Editing a minibinder against GrpE

The target is the nucleotide exchange factor GrpE from Buchnera aphidicola.

Target sequence: MINKIKIIKNLISDEKKEILFINKLSDKNMDIYLKRIEKDIYIFHKYSLSKIISSILPDIDNIEKSIALSKLDKKFQLIYIELKNILKLVMNVLNKYHVTTIYNTNVLLDPSIHQAISVSSSTTIQKNYIIEVMQKGYKLYKRVLRPAMVIVSQ

Starting binder: NALKEIRRLAREVFKRVKRIVRRLKGMAPEIRKLLRKVLRRLVYLAEAIDEIIEAAGDEEYAKGRRRRKRELEEDEEDVEEIEREAQ

This is the structural model for those sequences.
């Protein structure tokens, strides 16, 4: 009779220890889960910003083409001015958030930021240097959102 | 933050480009075509940004959801009108 009571008390104590251990694991698992969620949210926001800015770049290109076309005819001079102001407004905001433009000529081709779409002869530009930028590239901080599409001297 | 400021930018650019496109009605079809594409893409961009900010659980931003949806529906109607004029 007394040995049965001790055996039962030991079983209850072991169950209590197991429940406490499970509860501690649950708390640690919750902390790990919350930290993973915080990391996923941070990555989601960073990726989303990069994606949104990248999706603006064709619109910047179309505004720049419209500026070039409107410059050709003085009856569109007001439109030209308005479009330049819109482009300035866009670039001011993008520059504030650390977007920079890849557009320099007469620099050595750098495959990490340039994509050569053709080669051409030049009397003034050294071989393997950029002659012309056909489409501007962009970076968000150090991340290349889009390489510049360039003509390289050969 | 950055996404909210870009969202406000998209709305401002949309309004300014729309005014230009309407002033070019019947003129400069190549310029009008380029800017019409900008208008269409800005509607999609604004929708995408709103979805991202609301999915992140920004409750203050969610307070303006009905107003922003109405504005986008109006902008969508304007773009459809402009696209039909190009045909």
């Amino acid at each position: 009779m007394i040995n049965k009571i001790k055996i039962i008390k030991n079983l209850i104590s072991d169950e209590k220890k197991e429940i406490l251990f499970i509860n501690k694991l649950s708390d640690k698992n919750m902390d790990i889960y919350l930290k993973r969620i915080e990391k996923d949210i941070y990555i989601f926001h960073k990726y989303s910003l990069s994606k949104i800015i990248s999706s603006i770049l064709p619109d910047i290109d179309n505004i720049e083409k419209s500026i070039a076309l409107s410059k050709l005819d003085k009856k569109f001079q007001l439109i030209y001015i308005e479009l330049k102001n819109i482009l300035k407004l866009v670039m001011n905001v993008l520059n504030k958030y650390h977007v920079t433009t890849i557009y320099n000529t007469n620099v050595l081709l750098d495959p990490s930021i340039h994509q050569a779409i053709s080669v051409s002869s030049s009397t003034t530009i050294q071989k393997n240097y950029i002659i012309e930028v056909m489409q501007k590239g962009y970076k968000l901080y150090k991340r290349v959102l889009r390489p510049a599409m360039v003509i390289v001297s050969q | 933050n950055a996404l909210k400021e870009i969202r406000r930018l998209a709305r401002e650019v949309f309004k300014r480009v729309k005014r230009i496109v309407r002033r070019l009605k019947g003129m400069a079809p190549e310029i009008r075509k380029l800017l019409r594409k900008v208008l269409r893409r800005l509607v999609y961009l604004a929708e995408a940004i709103d979805e991202i900010i609301e999915a992140a659980g920004d409750e203050e931003y969610a307070k303006g959801r009905r107003r922003r949806k109405r504005e986008l529906e109006e902008d969508e109607e304007d773009v459809e009108e402009i696209e039909r004029e190009a045909q």

All structures here are models, and all effects on binding are predicted from them rather than measured.

1. Q: What follows from threonine in place of the starting binder's Leu45 and arginine in place of its Lys69? Leu45, in helix 2, rests on target Ile52 and Ile56; Lys69, in helix 3, has no lasting contact. A: Computed binding goes up sharply, and this variant becomes the working design. Thr45 only grazes target Ile52, Ser55 and Ile56, and Arg69 stays off the interface, so the contacts do not explain the gain.

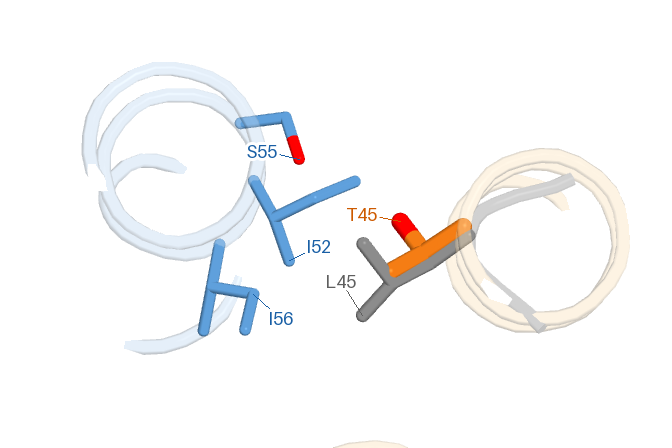
Threonine (orange) in place of binder Leu45 (gray), with target Ile52, Ser55 and Ile56 (blue). In every panel, a dashed line is a polar contact in that particular model; only those that persist from model to model count as bonds in the text.

2. Q: How does the binder respond to leucine in place of Ala2 and isoleucine in place of Leu35? Ala2, in helix 1, meets target Leu49 and Tyr97; Leu35, in helix 2, meets target Ser66 and Leu83. A: The pair is predicted to be very harmful. No reliable binding position emerges. Both sites stay hydrophobic, so extra bulk or altered branching may be the trouble.

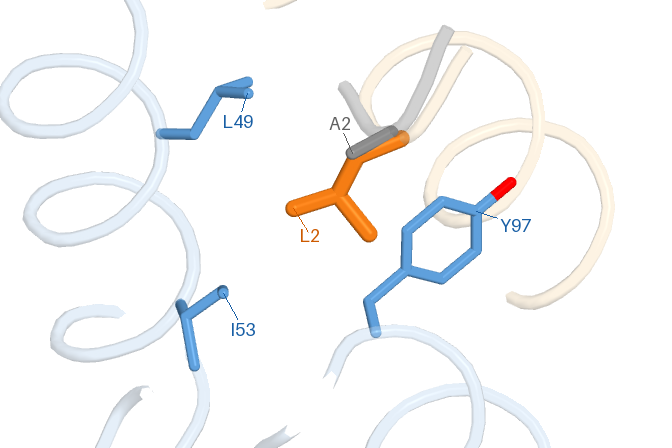
Leucine in place of binder Ala2, with target Leu49, Ile53 and Tyr97.

3. Q: What about threonine in place of binder Leu35 and phenylalanine in place of Ile49? These helix 2 residues touch target Ser66 and Leu83, and target Ile52, respectively. A: Computed binding goes down steeply, and the binder's placement becomes uncertain. Threonine may be too short to reach target Leu83, or the aromatic ring too large for its site.

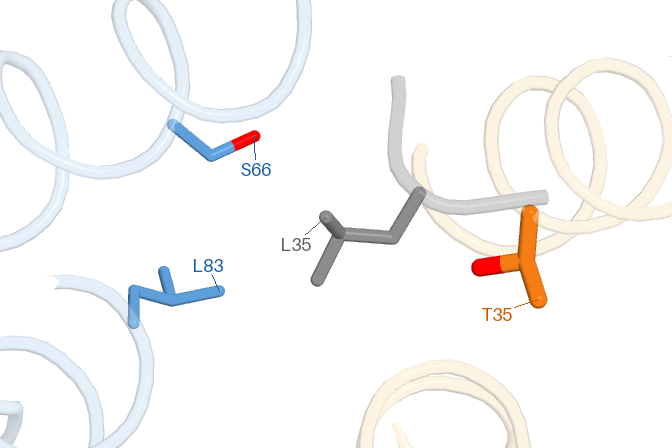
Threonine in place of binder Leu35, overlaid on the earlier pose, with target Ser66 and Leu83.

4. Q: What happens with isoleucine in place of binder Ala2 and tyrosine in place of Ala28? Ala2 lies against target Leu49 and Tyr97, and Ala28, in the loop after helix 1, against target Phe76. A: These edits are predicted to be strongly harmful. The model offers no trustworthy arrangement; either larger side chain could crowd a close contact.

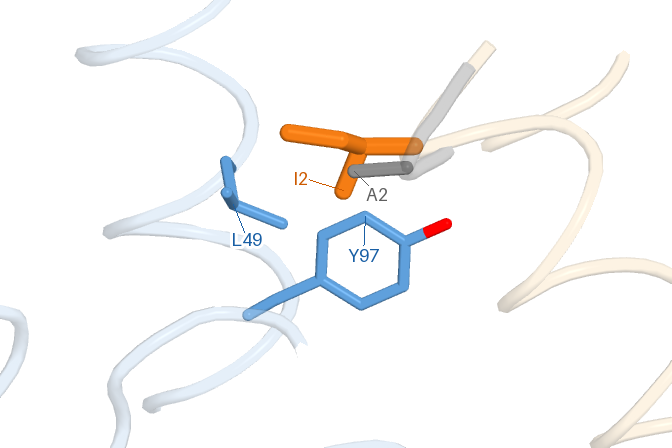
Isoleucine in place of binder Ala2, with target Leu49 and Tyr97.

5. Q: How does the binder fare with alanine in place of Leu3, aspartate in place of both Glu5 and Glu30, and histidine in place of Leu35? Leu3 touches target Leu49 and Ile52. Glu5 lies along target Val93, Lys96 and Tyr97, forming a salt bridge to the lysine and a hydrogen bond to the tyrosine. Glu30 brushes target Leu69, and Leu35 meets target Ser66 and Leu83. A: Computed binding goes far down, with no dependable pose. Losing two leucines and shortening Glu5 plausibly weakens several anchors at once.

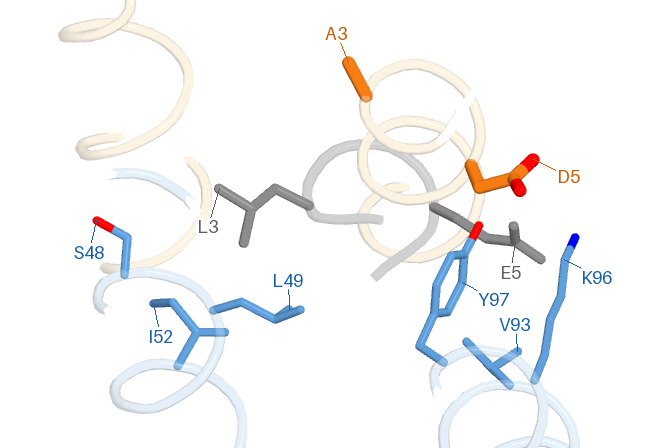
Aspartate in place of binder Glu5 and alanine in place of Leu3, overlaid on the earlier pose, with target Ser48, Leu49, Ile52, Val93, Lys96 and Tyr97.

6. Q: What comes of glutamine in place of binder Arg23 and Ile52, isoleucine in place of Leu24, and glutamate in place of Leu35? Arg23 skims target Leu78, Leu24 meets target Phe76, and Leu35 meets target Ser66 and Leu83. Binder Ile52 covers target Phe44, Ser48 and Ile52. A: The set is predicted to be very harmful. Gln23 skims target Ile79 and Glu82, and Ile24 shifts to Ile79. Glu35 hydrogen-bonds to target Ser66 and Gln52 to the backbone of target Ser48, but these bonds probably cannot repay the lost hydrophobic contacts.

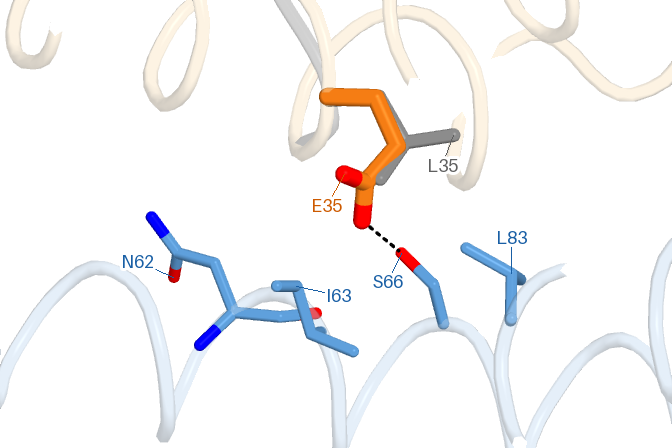
Glutamate in place of binder Leu35, with target Asn62, Ile63, Ser66 and Leu83.

7. Q: What if helix 1 has methionine in place of Leu3, tryptophan in place of Leu9, leucine in place of Glu12 and valine in place of Arg16? On the target, Leu3 touches Leu49 and Ile52, Leu9 touches Leu89, Val90 and Val93, Glu12 grazes Leu89, and Arg16 rests on Ile86. A: Computed binding goes down heavily, and the model cannot place the binder reliably. Tryptophan's bulk is one suspect, though no edit is isolated.

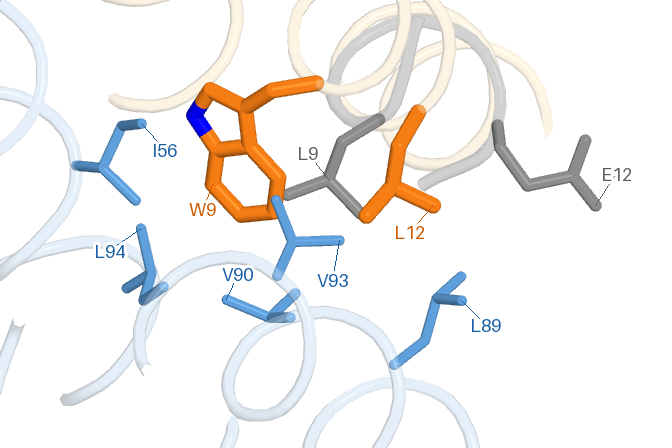
Tryptophan in place of binder Leu9 and leucine in place of Glu12, overlaid on the earlier pose, with target Ile56, Leu89, Val90, Val93 and Leu94.

8. Q: What is the effect of serine in place of binder Leu3 and aspartate in place of Leu34? Leu3 contacts target Leu49 and Ile52; Leu34, in helix 2, contacts target Asn62 and Lys65. A: The pair is predicted to be highly harmful. Ser3 only brushes target Ile52, and Asp34 only brushes target Asn62, Lys65, Ser66 and Leu69. Binder Ile6 gains target Ile52, but binder Ile52 leaves target Phe44. Short polar side chains likely bury too little surface.

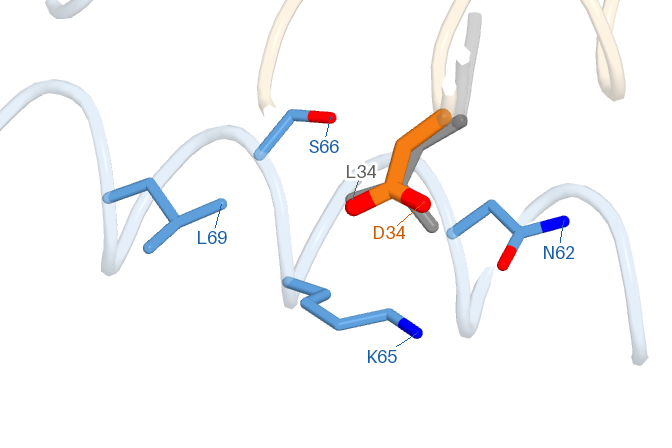
Aspartate in place of binder Leu34, with target Asn62, Lys65, Ser66 and Leu69.

9. Q: What if helix 2 has aspartate in place of Glu30, arginine in place of Lys37 and Ala48, and lysine in place of Arg41? Arg41 lies over target Pro58 and Asp59, with a salt bridge to Asp59 and a hydrogen bond to the Ser55 backbone. The others touch the target lightly: Glu30 at Leu69, Lys37 at Asp59 and Asn62, Ala48 at Ile52. A: Computed binding goes down a long way. Asp30 sits closer against target Leu69, and the new arginines remain marginal. Lys41 keeps the hydrogen bond but loses Pro58 and the salt bridge, which may contribute.

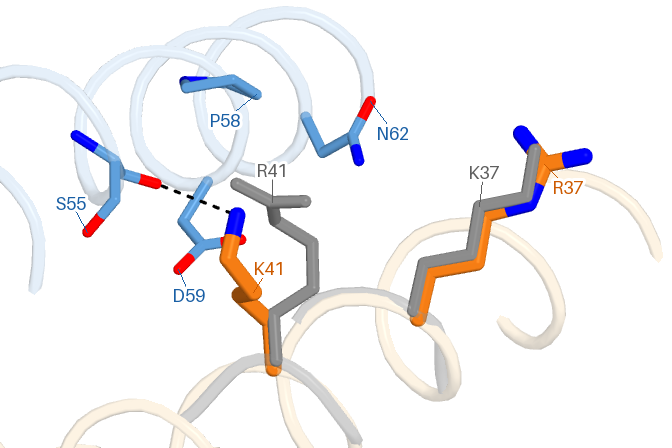
Lysine in place of binder Arg41 and arginine in place of Lys37, with target Ser55, Pro58, Asp59 and Asn62.

10. Q: What follows from isoleucine in place of binder Val17 and proline in place of Ala28? Val17, in helix 1, grazes target Ile86, and Ala28 meets target Phe76. A: The pair is predicted to be helpful and joins the working design. Ile17 reaches target Ile63, Pro28 retains Phe76, and binder Met27 gains target Ile79, although binder Leu24 leaves Phe76 and Leu35 leaves Ser66. Isoleucine may fill a hydrophobic gap while proline stiffens the loop.

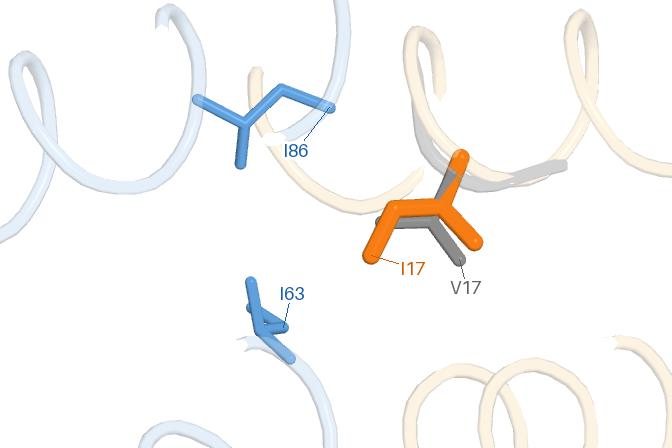
Isoleucine in place of binder Val17, with target Ile63 and Ile86.

11. Q: How does the binder fare with leucine in place of Val13, isoleucine in place of Arg41, threonine in place of Ile49 and aspartate in place of Glu60? Val13 touches target Ile86, Arg41 bonds to target Ser55 and Asp59, Ile49 touches target Ile52, and Glu60 has no stable contact. A: Computed binding goes down greatly. Leu13 moves to target Val90, Thr49 loosens, and binder Ile17 loses target Ile63. New contacts with target Ile5 and Lys9 appear, but Ile41 sits against Asp59 with neither polar bond, a likely cost.

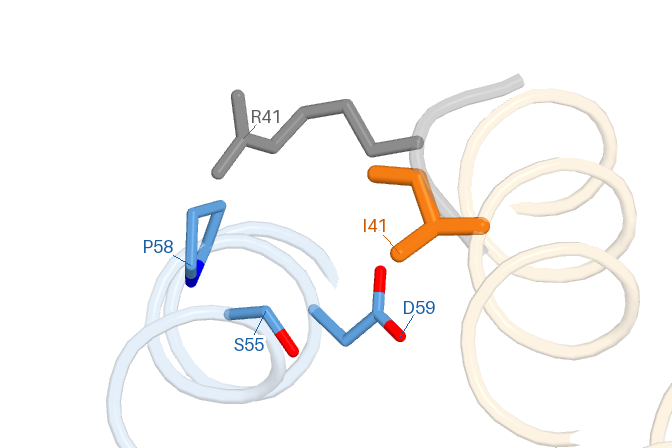
Isoleucine in place of binder Arg41, with target Ser55, Pro58 and Asp59.

12. Q: What about threonine in place of binder Leu3 and tryptophan in place of Glu5? Leu3 here meets target His45, Leu49 and Ile52; Glu5 meets target Val93, Lys96 and Tyr97. A: These edits are predicted to be very harmful. Thr3 keeps only Ile52, and Trp5 only Tyr97, hydrogen bond included. The missing Lys96 salt bridge and reduced packing could both matter.

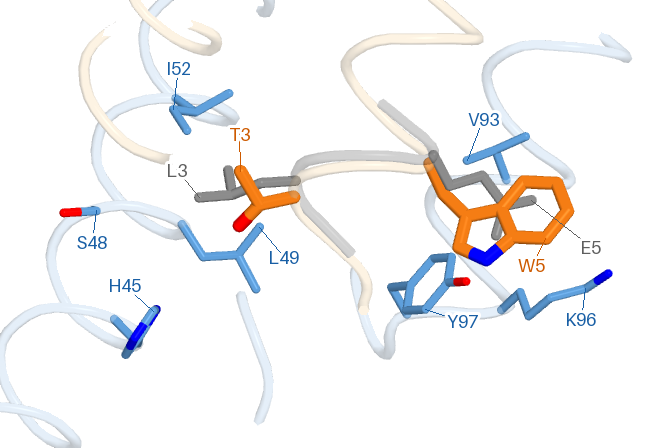
Tryptophan in place of binder Glu5 and threonine in place of Leu3, with target His45, Ser48, Leu49, Ile52, Val93, Lys96 and Tyr97.

13. Q: What happens with valine in place of binder Ala10 and Ile52, histidine in place of Leu24, and aspartate in place of Glu80? Leu24 touches target Ile79, and binder Ile52 touches target Phe44, Ser48 and Ile52. Ala10 and Glu80 have no lasting contact. A: Computed binding goes up, and all four edits enter the working design. Val10 brushes target Ile56, His24 spans target Leu78 and Ile79, and Val52 retains Phe44 and Ser48. The added coverage may help, but no single edit can be credited.

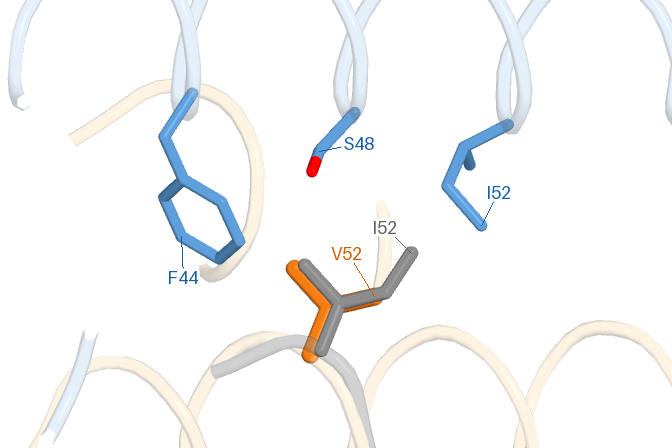
Valine in place of binder Ile52, with target Phe44, Ser48 and Ile52.

14. Q: What comes of valine in place of binder Ala2, isoleucine in place of Leu3, leucine in place of Arg16 and lysine in place of Arg41? On the target, Ala2 meets Leu49 and Tyr97, Leu3 meets Leu49 and Ile52, Arg16 meets Ile86, and Arg41 bonds to Ser55 and Asp59. A: The set is predicted to be harmless but offers no gain, so the working design stands. Val2 and Leu16 keep the old contacts, Ile3 keeps Ile52, and binder Glu5 loses some packing. Unlike in variant 9, Lys41 preserves the salt bridge, suggesting that the charge pairing matters more than arginine itself.

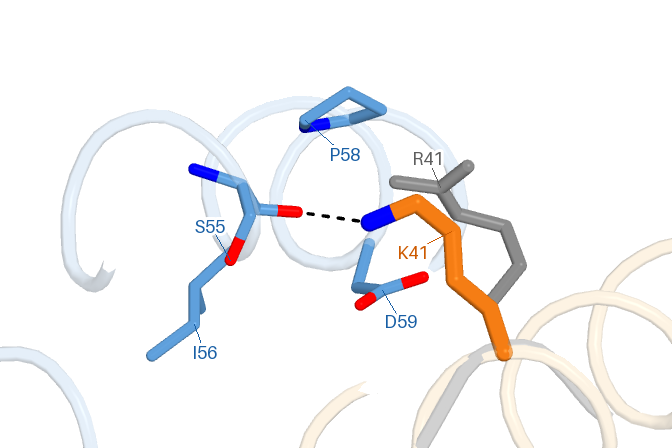
Lysine in place of binder Arg41, with the old binder overlaid on the new pose, beside target Ser55, Ile56, Pro58 and Asp59.

15. Q: What if the binder has leucine in place of His24, Ile31 and Val43, and alanine in place of Glu51? His24 touches target Leu78 and Ile79, Ile31 touches target Leu69 and Ser70, and the other two make no stable contact. A: Computed binding stays about level, and the edits are not kept. Leu24 retains Ile79, Leu31 shifts to target Ser66, and binder Leu35 loses target Leu83. This region seems to tolerate some hydrophobic rearrangement.

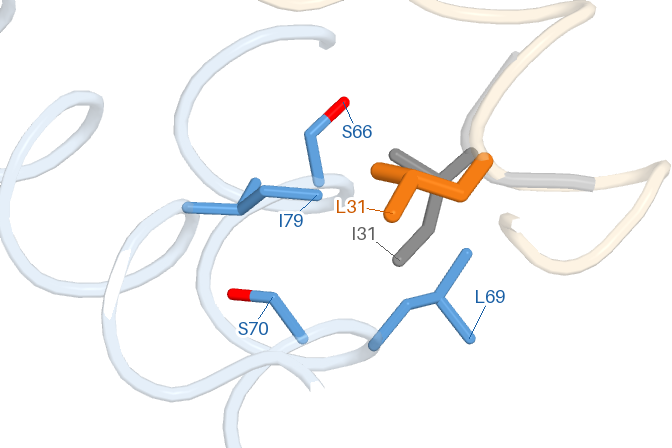
Leucine in place of binder Ile31, with target Ser66, Leu69, Ser70 and Ile79.

16. Q: What follows from aspartate in place of binder Arg16, glutamate in place of Ile31, alanine in place of Leu34 and arginine in place of Lys37? On the target, Arg16 meets Ile86, Ile31 meets Leu69 and Ser70, Leu34 meets Asn62 and Lys65, and Lys37 grazes Asn62. A: Computed binding goes down sharply. The binder adopts a different pose, with Glu31 against target Val93 and Tyr97, and Asp16 near the like-charged target Asp59. Stripping hydrophobic side chains from helix 2 may undermine the original fit.

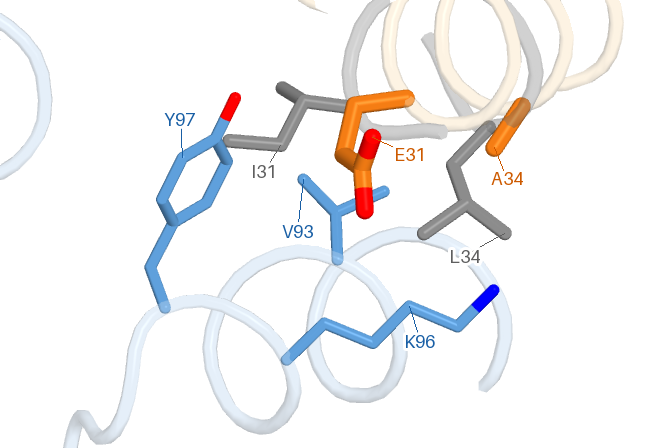
Glutamate in place of binder Ile31 and alanine in place of Leu34, with the old binder overlaid on the new pose, beside target Val93, Lys96 and Tyr97.

17. Q: How does the binder respond to tryptophan in place of Glu5, methionine in place of Leu9, phenylalanine in place of Pro28 and glutamine in place of Ala55? On the target, Glu5 meets Val93, Lys96 and Tyr97, Leu9 meets Leu89, Val90 and Val93, and Pro28 meets Phe76; Ala55 has no lasting partner. A: The combination is predicted to be strongly harmful. Phe28 keeps Phe76, but Met9 loses Leu89 and Trp5 holds only Tyr97. As in variant 12, the lost salt bridge is a plausible cause.

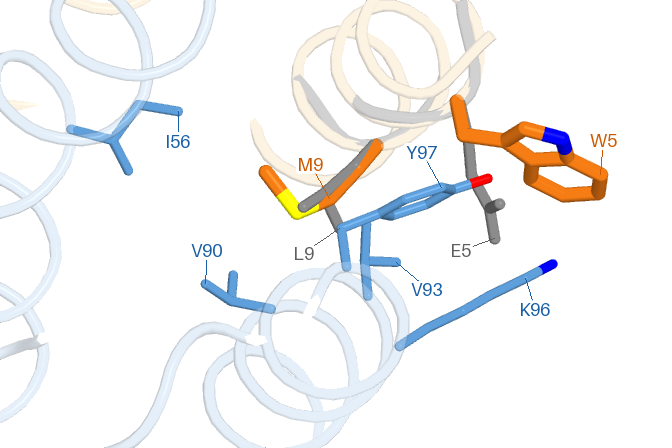
Tryptophan in place of binder Glu5 and methionine in place of Leu9, with the old binder overlaid on the new pose, beside target Ile56, Val90, Val93, Lys96 and Tyr97.

18. Q: What about glutamine in place of binder Asn1 and leucine in place of Ala56? Asn1 skims target Tyr97, and Ala56, in helix 2, touches target Phe44. A: The pair is predicted to be harmless, with no real improvement, and is set aside. Leu56 adds target His45 and binder Glu12 gains target Leu89, while binder Leu3 loses target Ile52. These shifts may cancel out.

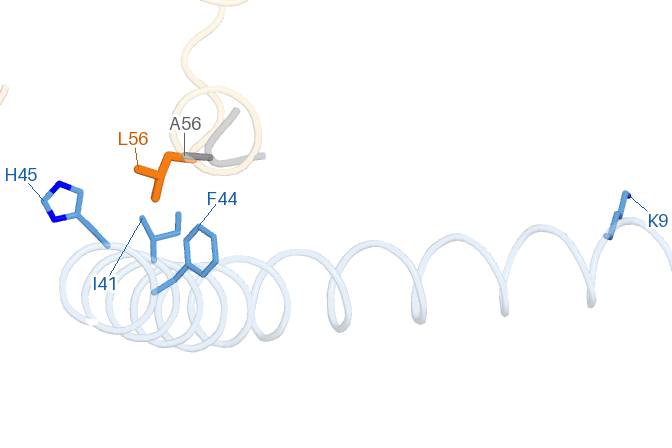
Leucine in place of binder Ala56, with target Lys9, Ile41, Phe44 and His45.

The best design is variant 13, which also carries the edits of variants 1 and 10. Its computed binding is far above that of the starting binder, and its interface is modelled with confidence.

Final binder: NALKEIRRLVREVFKRIKRIVRRHKGMPPEIRKLLRKVLRRLVYTAEAIDEVIEAAGDEEYAKGRRRRRRELEEDEEDVDEIEREAQ

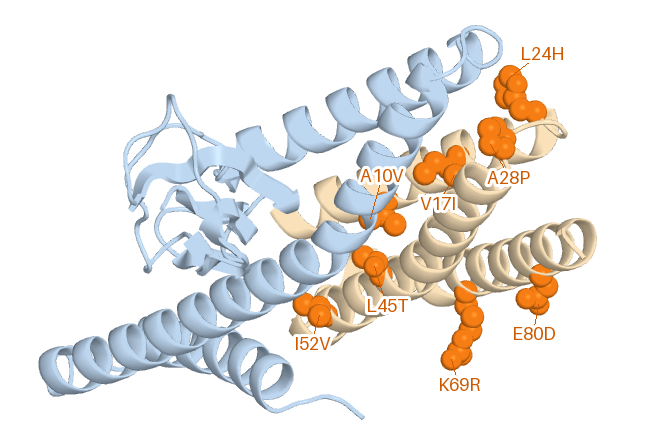
The final complex, with the target pale blue, the binder pale orange and side chains that differ from the start as orange spheres.

What does GrpE want from a binder? The predictions favor two helices presenting mostly medium-sized hydrophobic side chains. In helix 1, binder Leu3, Ile6, Leu9, Val13, Ile17 and Ile20 cover a target surface that includes Leu49, Ile53, Ile63, Leu83, Ile86 and Val90. In helix 2, binder Ile31, Leu34, Leu35, Ile49 and Val52 extend that cover, with the smaller Thr45 beside target Ile56. In the loop, binder His24, Met27 and Pro28 meet target Phe76, Leu78 and Ile79.

The predictions also favor two charge pairs: binder Glu5 with target Lys96, and a long positive side chain at binder position 41 that reaches target Asp59 and the Ser55 backbone.

They disfavor anything larger than valine at binder position 2, tryptophan at 5 or 9, large aromatics at 28, small or polar residues at 3, 31 and 34, and the replacements tried for Leu35 and Ile49. Because every variant combines edits, these preferences are inferences from patterns rather than isolated effects.